# Tuning a nanobody against KhpA, one swap at a time

The target is the RNA-binding protein KhpA from an unclassified Candidatus Dependentiae bacterium.

Target sequence: MIKDLVEYTIKKIVEEPEKVSVIETQEGKRIVLEVRVASVDVGKVIGKEGRTIKALRNMVSALSEKDSEFLLDVVEAK

Starting nanobody, numbered sequentially along the chain: EVQLVESGGGLVQAGGSLRLSCVASGITISRKTMAWYRQPPGNERDWVATIGSDGTSYADSVKGRFTVSRDNAKNTLYLQMNSLEPEDTATYYCWDIRYDIWGQGTLVTVSS

This is the structural model for those sequences.
Amino acid sequence: MIKDLVEYTIKKIVEEPEKVSVIETQEGKRIVLEVRVASVDVGKVIGKEGRTIKALRNMVSALSEKDSEFLLDVVEAK
Amino acid sequence: EVQLVESGGGLVQAGGSLRLSCVASGITISRKTMAWYRQPPGNERDWVATIGSDGTSYADSVKGRFTVSRDNAKNTLYLQMNSLEPEDTATYYCWDIRYDIWGQGTLVTVSS
Repeated sequence: MIKDLVEYTIKKIVEEPEKVSVIETQEGKRIVLEVRVASVDVGKVIGKEGRTIKALRNMVSALSEKDSEFLLDVVEAK
Repeated sequence: EVQLVESGGGLVQAGGSLRLSCVASGITISRKTMAWYRQPPGNERDWVATIGSDGTSYADSVKGRFTVSRDNAKNTLYLQMNSLEPEDTATYYCWDIRYDIWGQGTLVTVSS
């Protein structure tokens, strides 16, 4: 599943991988992948110029069905 | 059409305060993750702060001095900047992570 690939990838780049989770939610015709990470890791996941999260978005887009639209979000895990 | 417009930048003396605003149109920002970035002269845009549905996060360089908030009724994101230092001089941008949309930026200059 694309959700699992995103979770695996994020766990490889953060300082606290044990706090990483990805929640998949349907919002209309769009699928939202909510990436949850520790506070210290938020900036690392989005990156300078947003480059890291944009690269992740591009990977998800390349793997998705043509009709599917994925949105990525990043939040601090509680 | 989604648009983000930053304002509130200007010249301020070291130790001073400024409050930046980011007005969103075409999207609702409530409960969404929004971010502030800054671009120092000659550098890339670096992350400053993020506000999500459940809380806020800050870069180490601004913790304790900057506070991000939002006013859902005005669809506006804020950055309160206190104890400003010359190193805070940059163009400040708000950013919508989901739609990958940046504002035009607002310049903050902190003089010594």

Every structure and change in binding described here comes from a computational model, not from an experiment.

## Step 1: I97->E

The nanobody's I97 sits in CDR3, where its backbone hydrogen-bonds to R57 on a target helix. Swapping it for glutamate is predicted to diminish binding sharply.

The model cannot place this variant with confidence, so there are no new contacts to read. One possibility is that the site needs a nonpolar side chain, even though the original bond comes from the backbone.

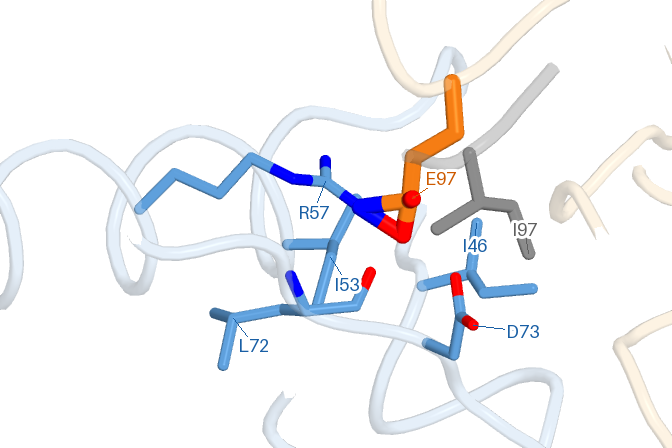
I97->E near target residues I53, R57 and D73, with the old side chain in gray, the new one in orange and the target's residues in blue. Dashes in these pictures mark polar contacts in a single prediction; the discussion ignores those that don't recur across predictions.

## Step 2: I97->F

Back on the starting design, the same isoleucine, with its backbone bond to the target's R57, becomes phenylalanine. This variant comes out behind in the prediction.

Again no reliable pose emerges. The loss is milder than with glutamate, which suggests that nonpolar character helps but that shape matters too.

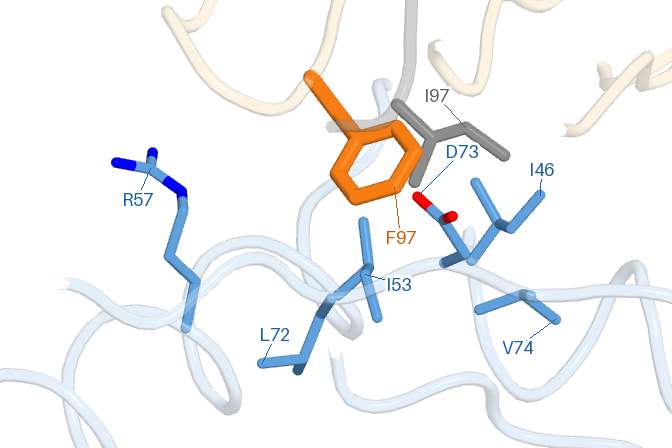
I97->F with target residues I46, I53, R57 and L72.

## Step 3: Y99->R

Also in CDR3, Y99 hydrogen-bonds to R30 and rests against L71, both on target strands. With arginine here, predicted binding stays about level, and the swap is not kept.

The arginine gives up both contacts and brings its positive charge near the target's R30. Elsewhere, the nanobody's T33 and Y37 lose some contacts. These changes sound unfavorable, so they don't explain the even result.

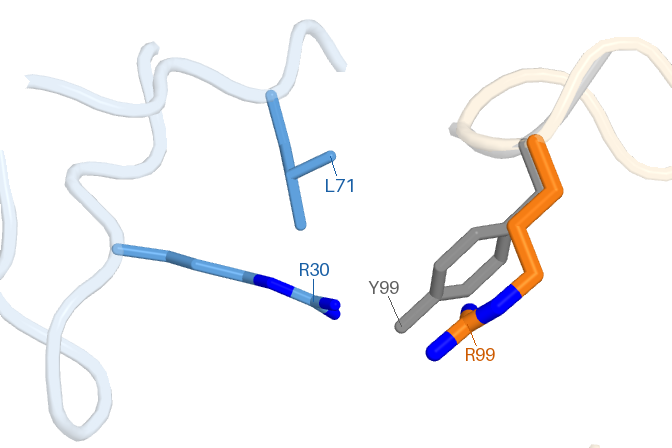
Y99->R beside target residues R30 and L71.

## Step 4: S57->K

The nanobody's S57, in CDR2, lies against V42 on a target helix and hydrogen-bonds to E76 on a strand. Lysine in its place comes out far behind in the prediction.

A positive charge might seem a natural partner for E76, but the model finds no convincing way to dock the variant. A long side chain may simply not fit beside V42.

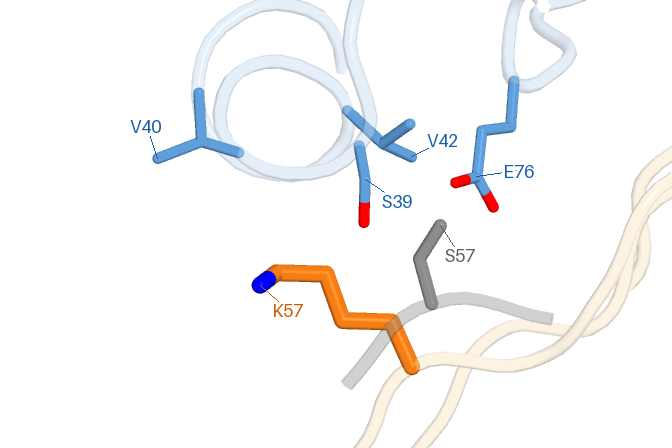
S57->K with target residues S39, V42 and E76.

## Step 5: S57->R

This step replaces the same serine, the neighbor of the target's V42 and E76, with arginine. The swap is predicted to diminish binding greatly.

The pose is uncertain here too. Both long, positive side chains fare badly, which fits a cramped site, though size and charge cannot yet be separated.

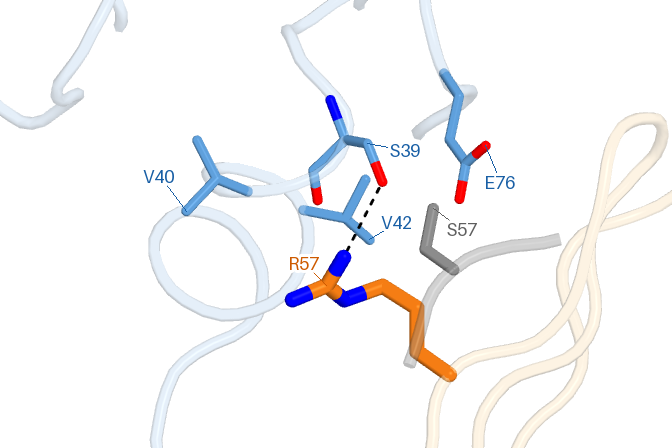
S57->R with target residues S39, V42 and E76.

## Step 6: D100->K

D100 in the nanobody's CDR3 forms salt bridges with K54 and R57 on a target helix, and also nestles against that lysine. Reversing its charge puts the design far behind in the prediction.

No trustworthy pose is available, but the likely cause is simple. Lysine would remove the salt bridges and push a positive charge toward a patch that is already positive.

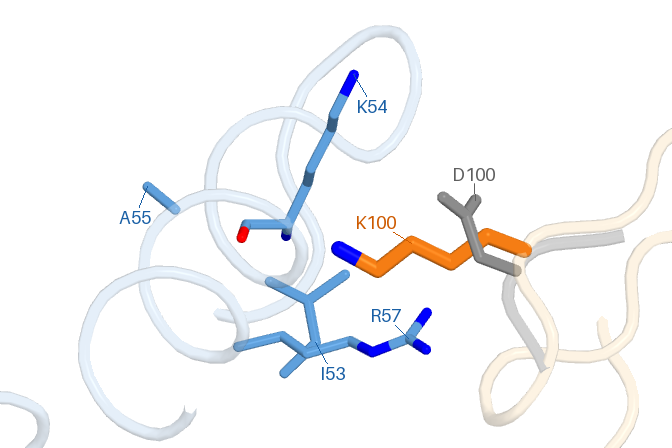
D100->K facing target residues K54 and R57.

## Step 7: T33->E

In CDR1, T33 meets a target strand, hydrogen-bonding to D73 and to the backbone of V74 while also leaning on V74. Glutamate here is predicted to diminish binding.

The new side chain touches D73 and V74 but makes neither hydrogen bond, and the nanobody's Y37, T50 and D54 lose contacts as well. Trading a hydroxyl for a longer, negative group is probably a poor deal next to an aspartate.

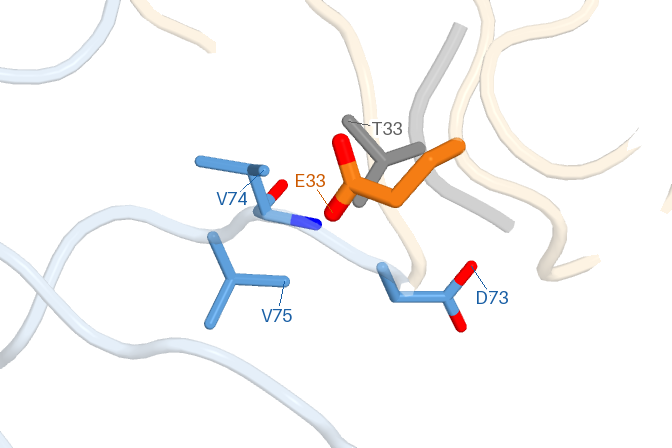
T33->E alongside target residues D73, V74 and V75.

## Step 8: T33->S

Now T33, with its hydrogen bonds to the target's D73 and V74, becomes serine, which lacks threonine's methyl group. The swap is predicted to boost binding, and this becomes the best design so far.

S33 keeps both bonds while shedding the nonpolar contact with V74. The nanobody's Y37, T50 and S57 also lose some packing, so the contacts alone don't account for the gain. Perhaps the smaller side chain lets the hydroxyl settle more comfortably against the strand.

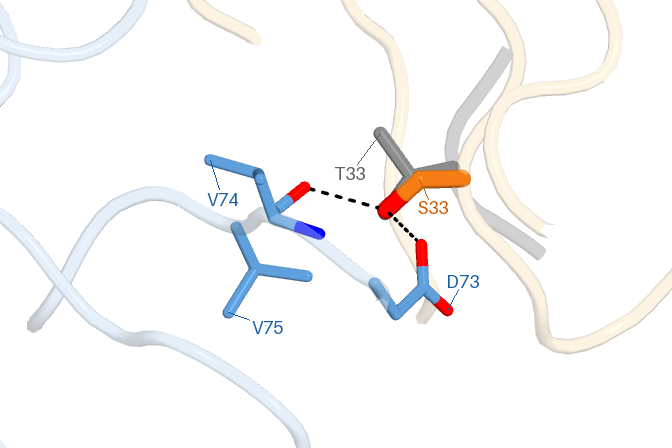
T33->S alongside target residues D73, V74 and V75.

## Step 9: S57->N

In the design carrying S33, the nanobody's S57 only grazes the target's S39, V42 and E76. Asparagine at this position comes out behind in the prediction.

That happens even though N57 hydrogen-bonds to S39 and E76 and fits against S39 and V42. The richer contacts don't explain the loss. Still, every larger replacement, charged or neutral, has done worse than serine, which points toward a size limit.

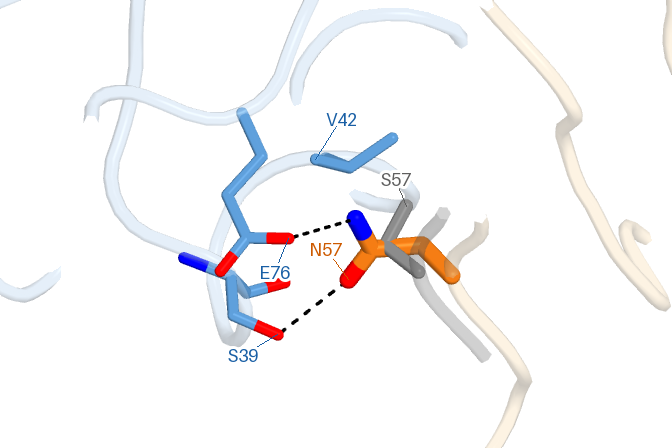
S57->N among target residues S39, V42 and E76.

## Step 10: S33->L

The nanobody's S33 holds its hydrogen bonds to the target's D73 and the V74 backbone. Changing it to leucine is predicted to diminish binding by a wide margin.

Leucine has no hydroxyl and merely brushes those residues. The nanobody's Y37, W95 and I97 pick up contacts, but its R98 loses the salt bridge to the target's E27. A bulky, nonpolar group here seems both to remove a polar anchor and to unsettle CDR3.

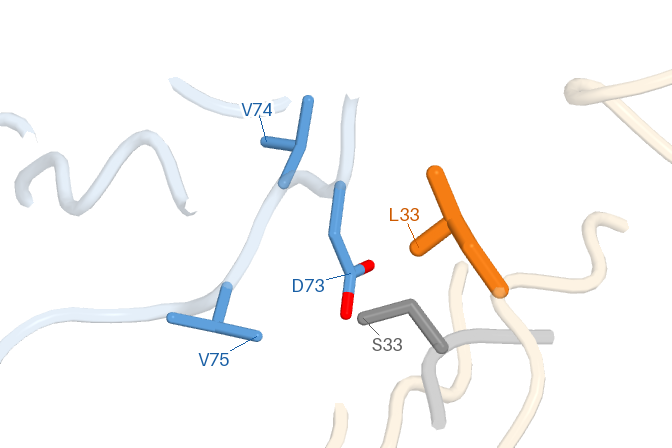
S33->L next to target residues D73, V74 and V75.

## Step 11: S33->I

Isoleucine is next in place of S33 and its bonds to the target's D73 and V74. In the prediction, it lands far behind the best design so far.

The model settles on no dependable arrangement. Isoleucine branches as threonine does but cannot hydrogen-bond through its side chain, so the result supports a need for a small hydroxyl-bearing residue.

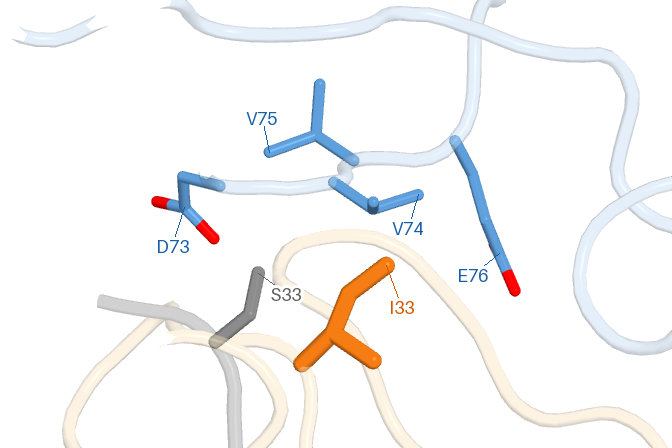
S33->I near target residues D73, V74, V75 and E76.

## Step 12: D54->K

The nanobody's D54, in CDR2, touches K78 at the target's C-terminal end and hydrogen-bonds to it through its own backbone. A swap to lysine leaves predicted binding essentially unchanged and is not carried forward.

The lysine finds no lasting partner. Meanwhile, the nanobody's S33 gains a backbone hydrogen bond to the target's D73, and its S57 regains contact with V42. These gains may offset the loss, and the aspartate's charge appears dispensable.

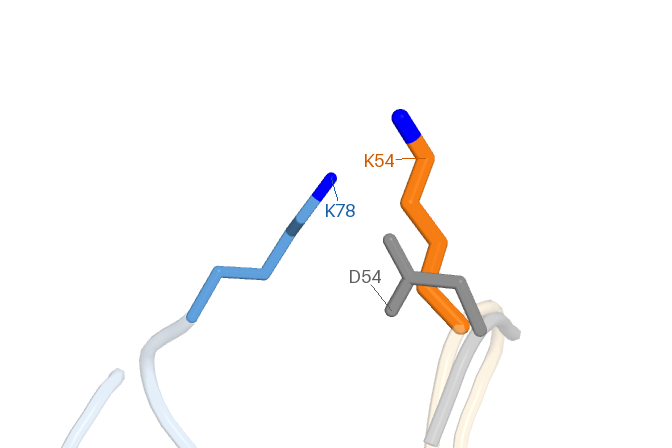
D54->K near target residue K78.

## Step 13: D54->R

The same aspartate, still in contact with the target's K78, now becomes arginine. This design comes out ahead in the prediction and takes over as the best design so far.

R54 keeps the backbone bond to K78, lies against R36 and V75 on the target's strands, and hydrogen-bonds to the backbone of E76. The gains at the nanobody's S33 and S57 recur, but lysine had those too. The advantage therefore probably comes from arginine's broad, flat tip, whose packing and hydrogen bonding seem to outweigh the like charge of R36.

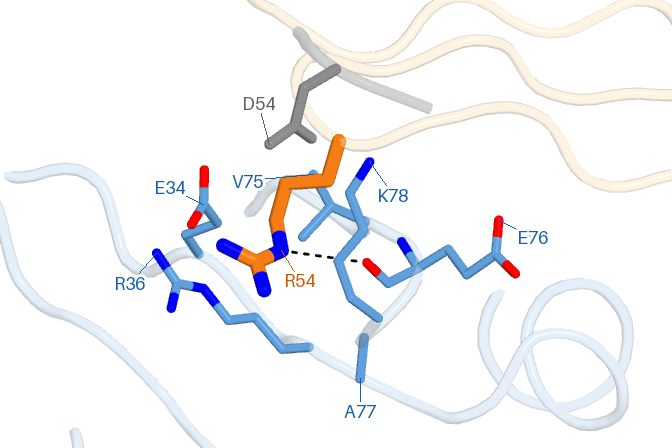
D54->R with target residues R36, V75, E76 and K78.

## Step 14: I97->E

With S33 and R54 in place, the nanobody's I97 still bonds through its backbone to the target's R57. Glutamate, tried on this new background, is predicted to diminish binding steeply.

This time there is a pose to inspect, and it has shifted. E97 forms a salt bridge with the target's R57, and the nanobody's R54 forms one with E34, but S33 loses all its hydrogen bonds to D73 and V74. The new charge pairs apparently cost more in overall fit than they return.

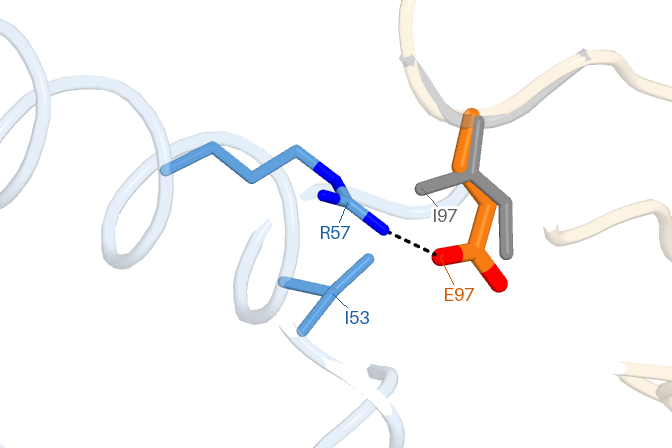
I97->E with target residues I53 and R57, showing the old nanobody laid onto the new pose.

## Step 15: G55->S

G55 in the nanobody's CDR2 makes only glancing contact with the target's E76 and K78. Giving it a serine side chain leaves the design far behind in the prediction.

S55 adds no firm contact, while the nanobody's S33 loses its hydrogen bonds to D73 and its R54 comes away from R36. Glycine allows backbone shapes that other residues resist, and the loop may need one to position its neighbors.

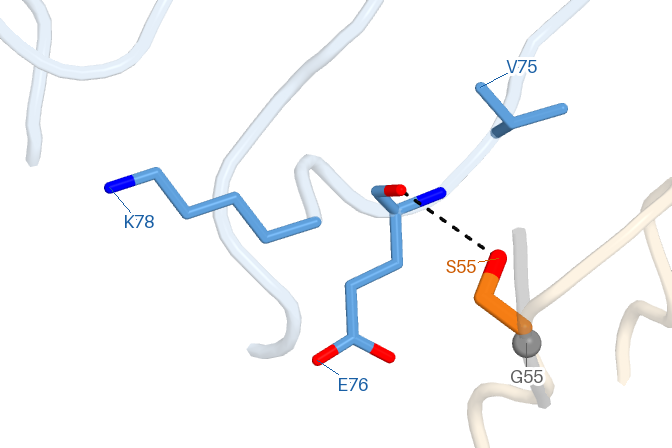
G55->S near target residues V75, E76 and K78.

## Step 16: S53->Y

The nanobody's S53, also in CDR2, sits at the edge of contact with E34 and V75 on the target's strands. Tyrosine here makes no clear difference to predicted binding, so serine stays.

Y53 hydrogen-bonds to E34 and R36 and sets its ring against E34 and V75, with further contacts appearing elsewhere. There seems to be room for a large residue, but the contacts don't explain why it brings no benefit.

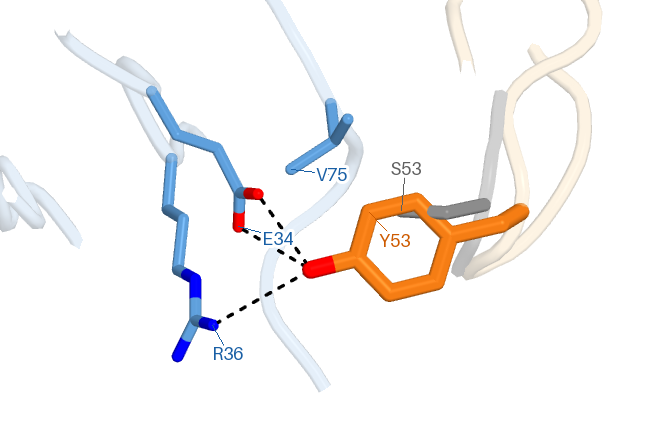
S53->Y with target residues E34, R36 and V75.

## Step 17: R98->K

From CDR3, R98 forms salt bridges with the target's E27 and D73 and lies across V32 and D73, all on strands. Lysine preserves the charge, yet is predicted to diminish binding heavily.

K98 keeps the bridge to E27 and touches L71 and D73, but the D73 bridge and the V32 contact disappear. The nanobody's S33 also loses its backbone bond to D73. Arginine's forked tip can probably span both acidic residues in a way that lysine's single amino group cannot.

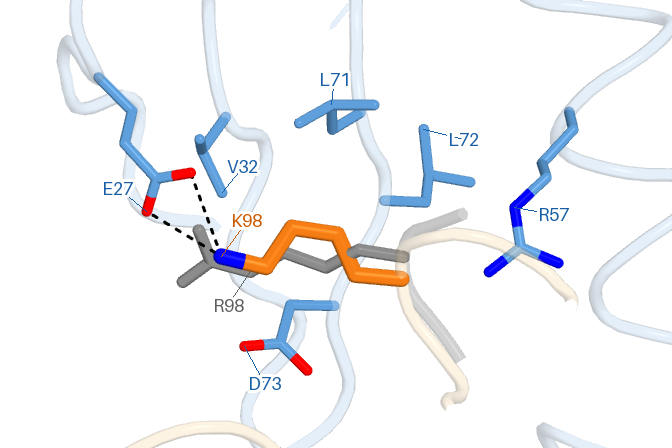
R98->K with target residues E27, V32, L71 and D73.

## What KhpA wants from a binder

The best design overall carries T33->S and D54->R. It comes out far ahead of the starting nanobody in the prediction, with moderate confidence in the modelled interface.

Final sequence: EVQLVESGGGLVQAGGSLRLSCVASGITISRKSMAWYRQPPGNERDWVATIGSRGTSYADSVKGRFTVSRDNAKNTLYLQMNSLEPEDTATYYCWDIRYDIWGQGTLVTVSS

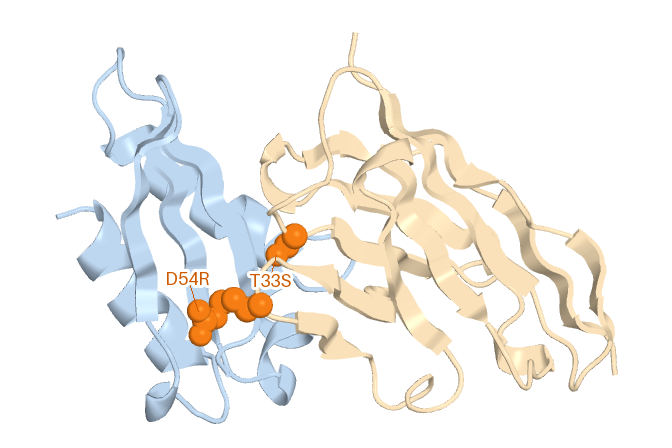
The final complex, with the target in pale blue, the nanobody in pale orange and the side chains that differ from the start as orange spheres.

Along the target's strands, the predictions favor a small hydroxyl at nanobody position 33, ideally serine, to bond with D73 and the V74 backbone. They favor arginine at 98 to bridge E27 and D73, and arginine at 54 to reach R36, V75 and the E76 backbone. Lysine matches it at neither position.

Facing the helices, they favor keeping the nanobody's D100 opposite the target's K54, its I97 by the target's R57, and its small S57 beside V42. Glycine is preferred at nanobody position 55, while 53 and 99 each tolerate the replacement tried.

The rest of the modelled interface was never varied. The nanobody's Y37, W47 and W95 cover a nonpolar patch around the target's V42, I46 and I53, while its E44, R45 and D46 pair with the target's R51, E49 and K48.

The predictions argue against bulk at nanobody positions 33 and 57, glutamate or phenylalanine at 97, and a positive charge at 100. Above all, they favor preserving the hydrogen bonds to the target's D73 and V74, since several designs that gain contacts elsewhere while disturbing these fall behind.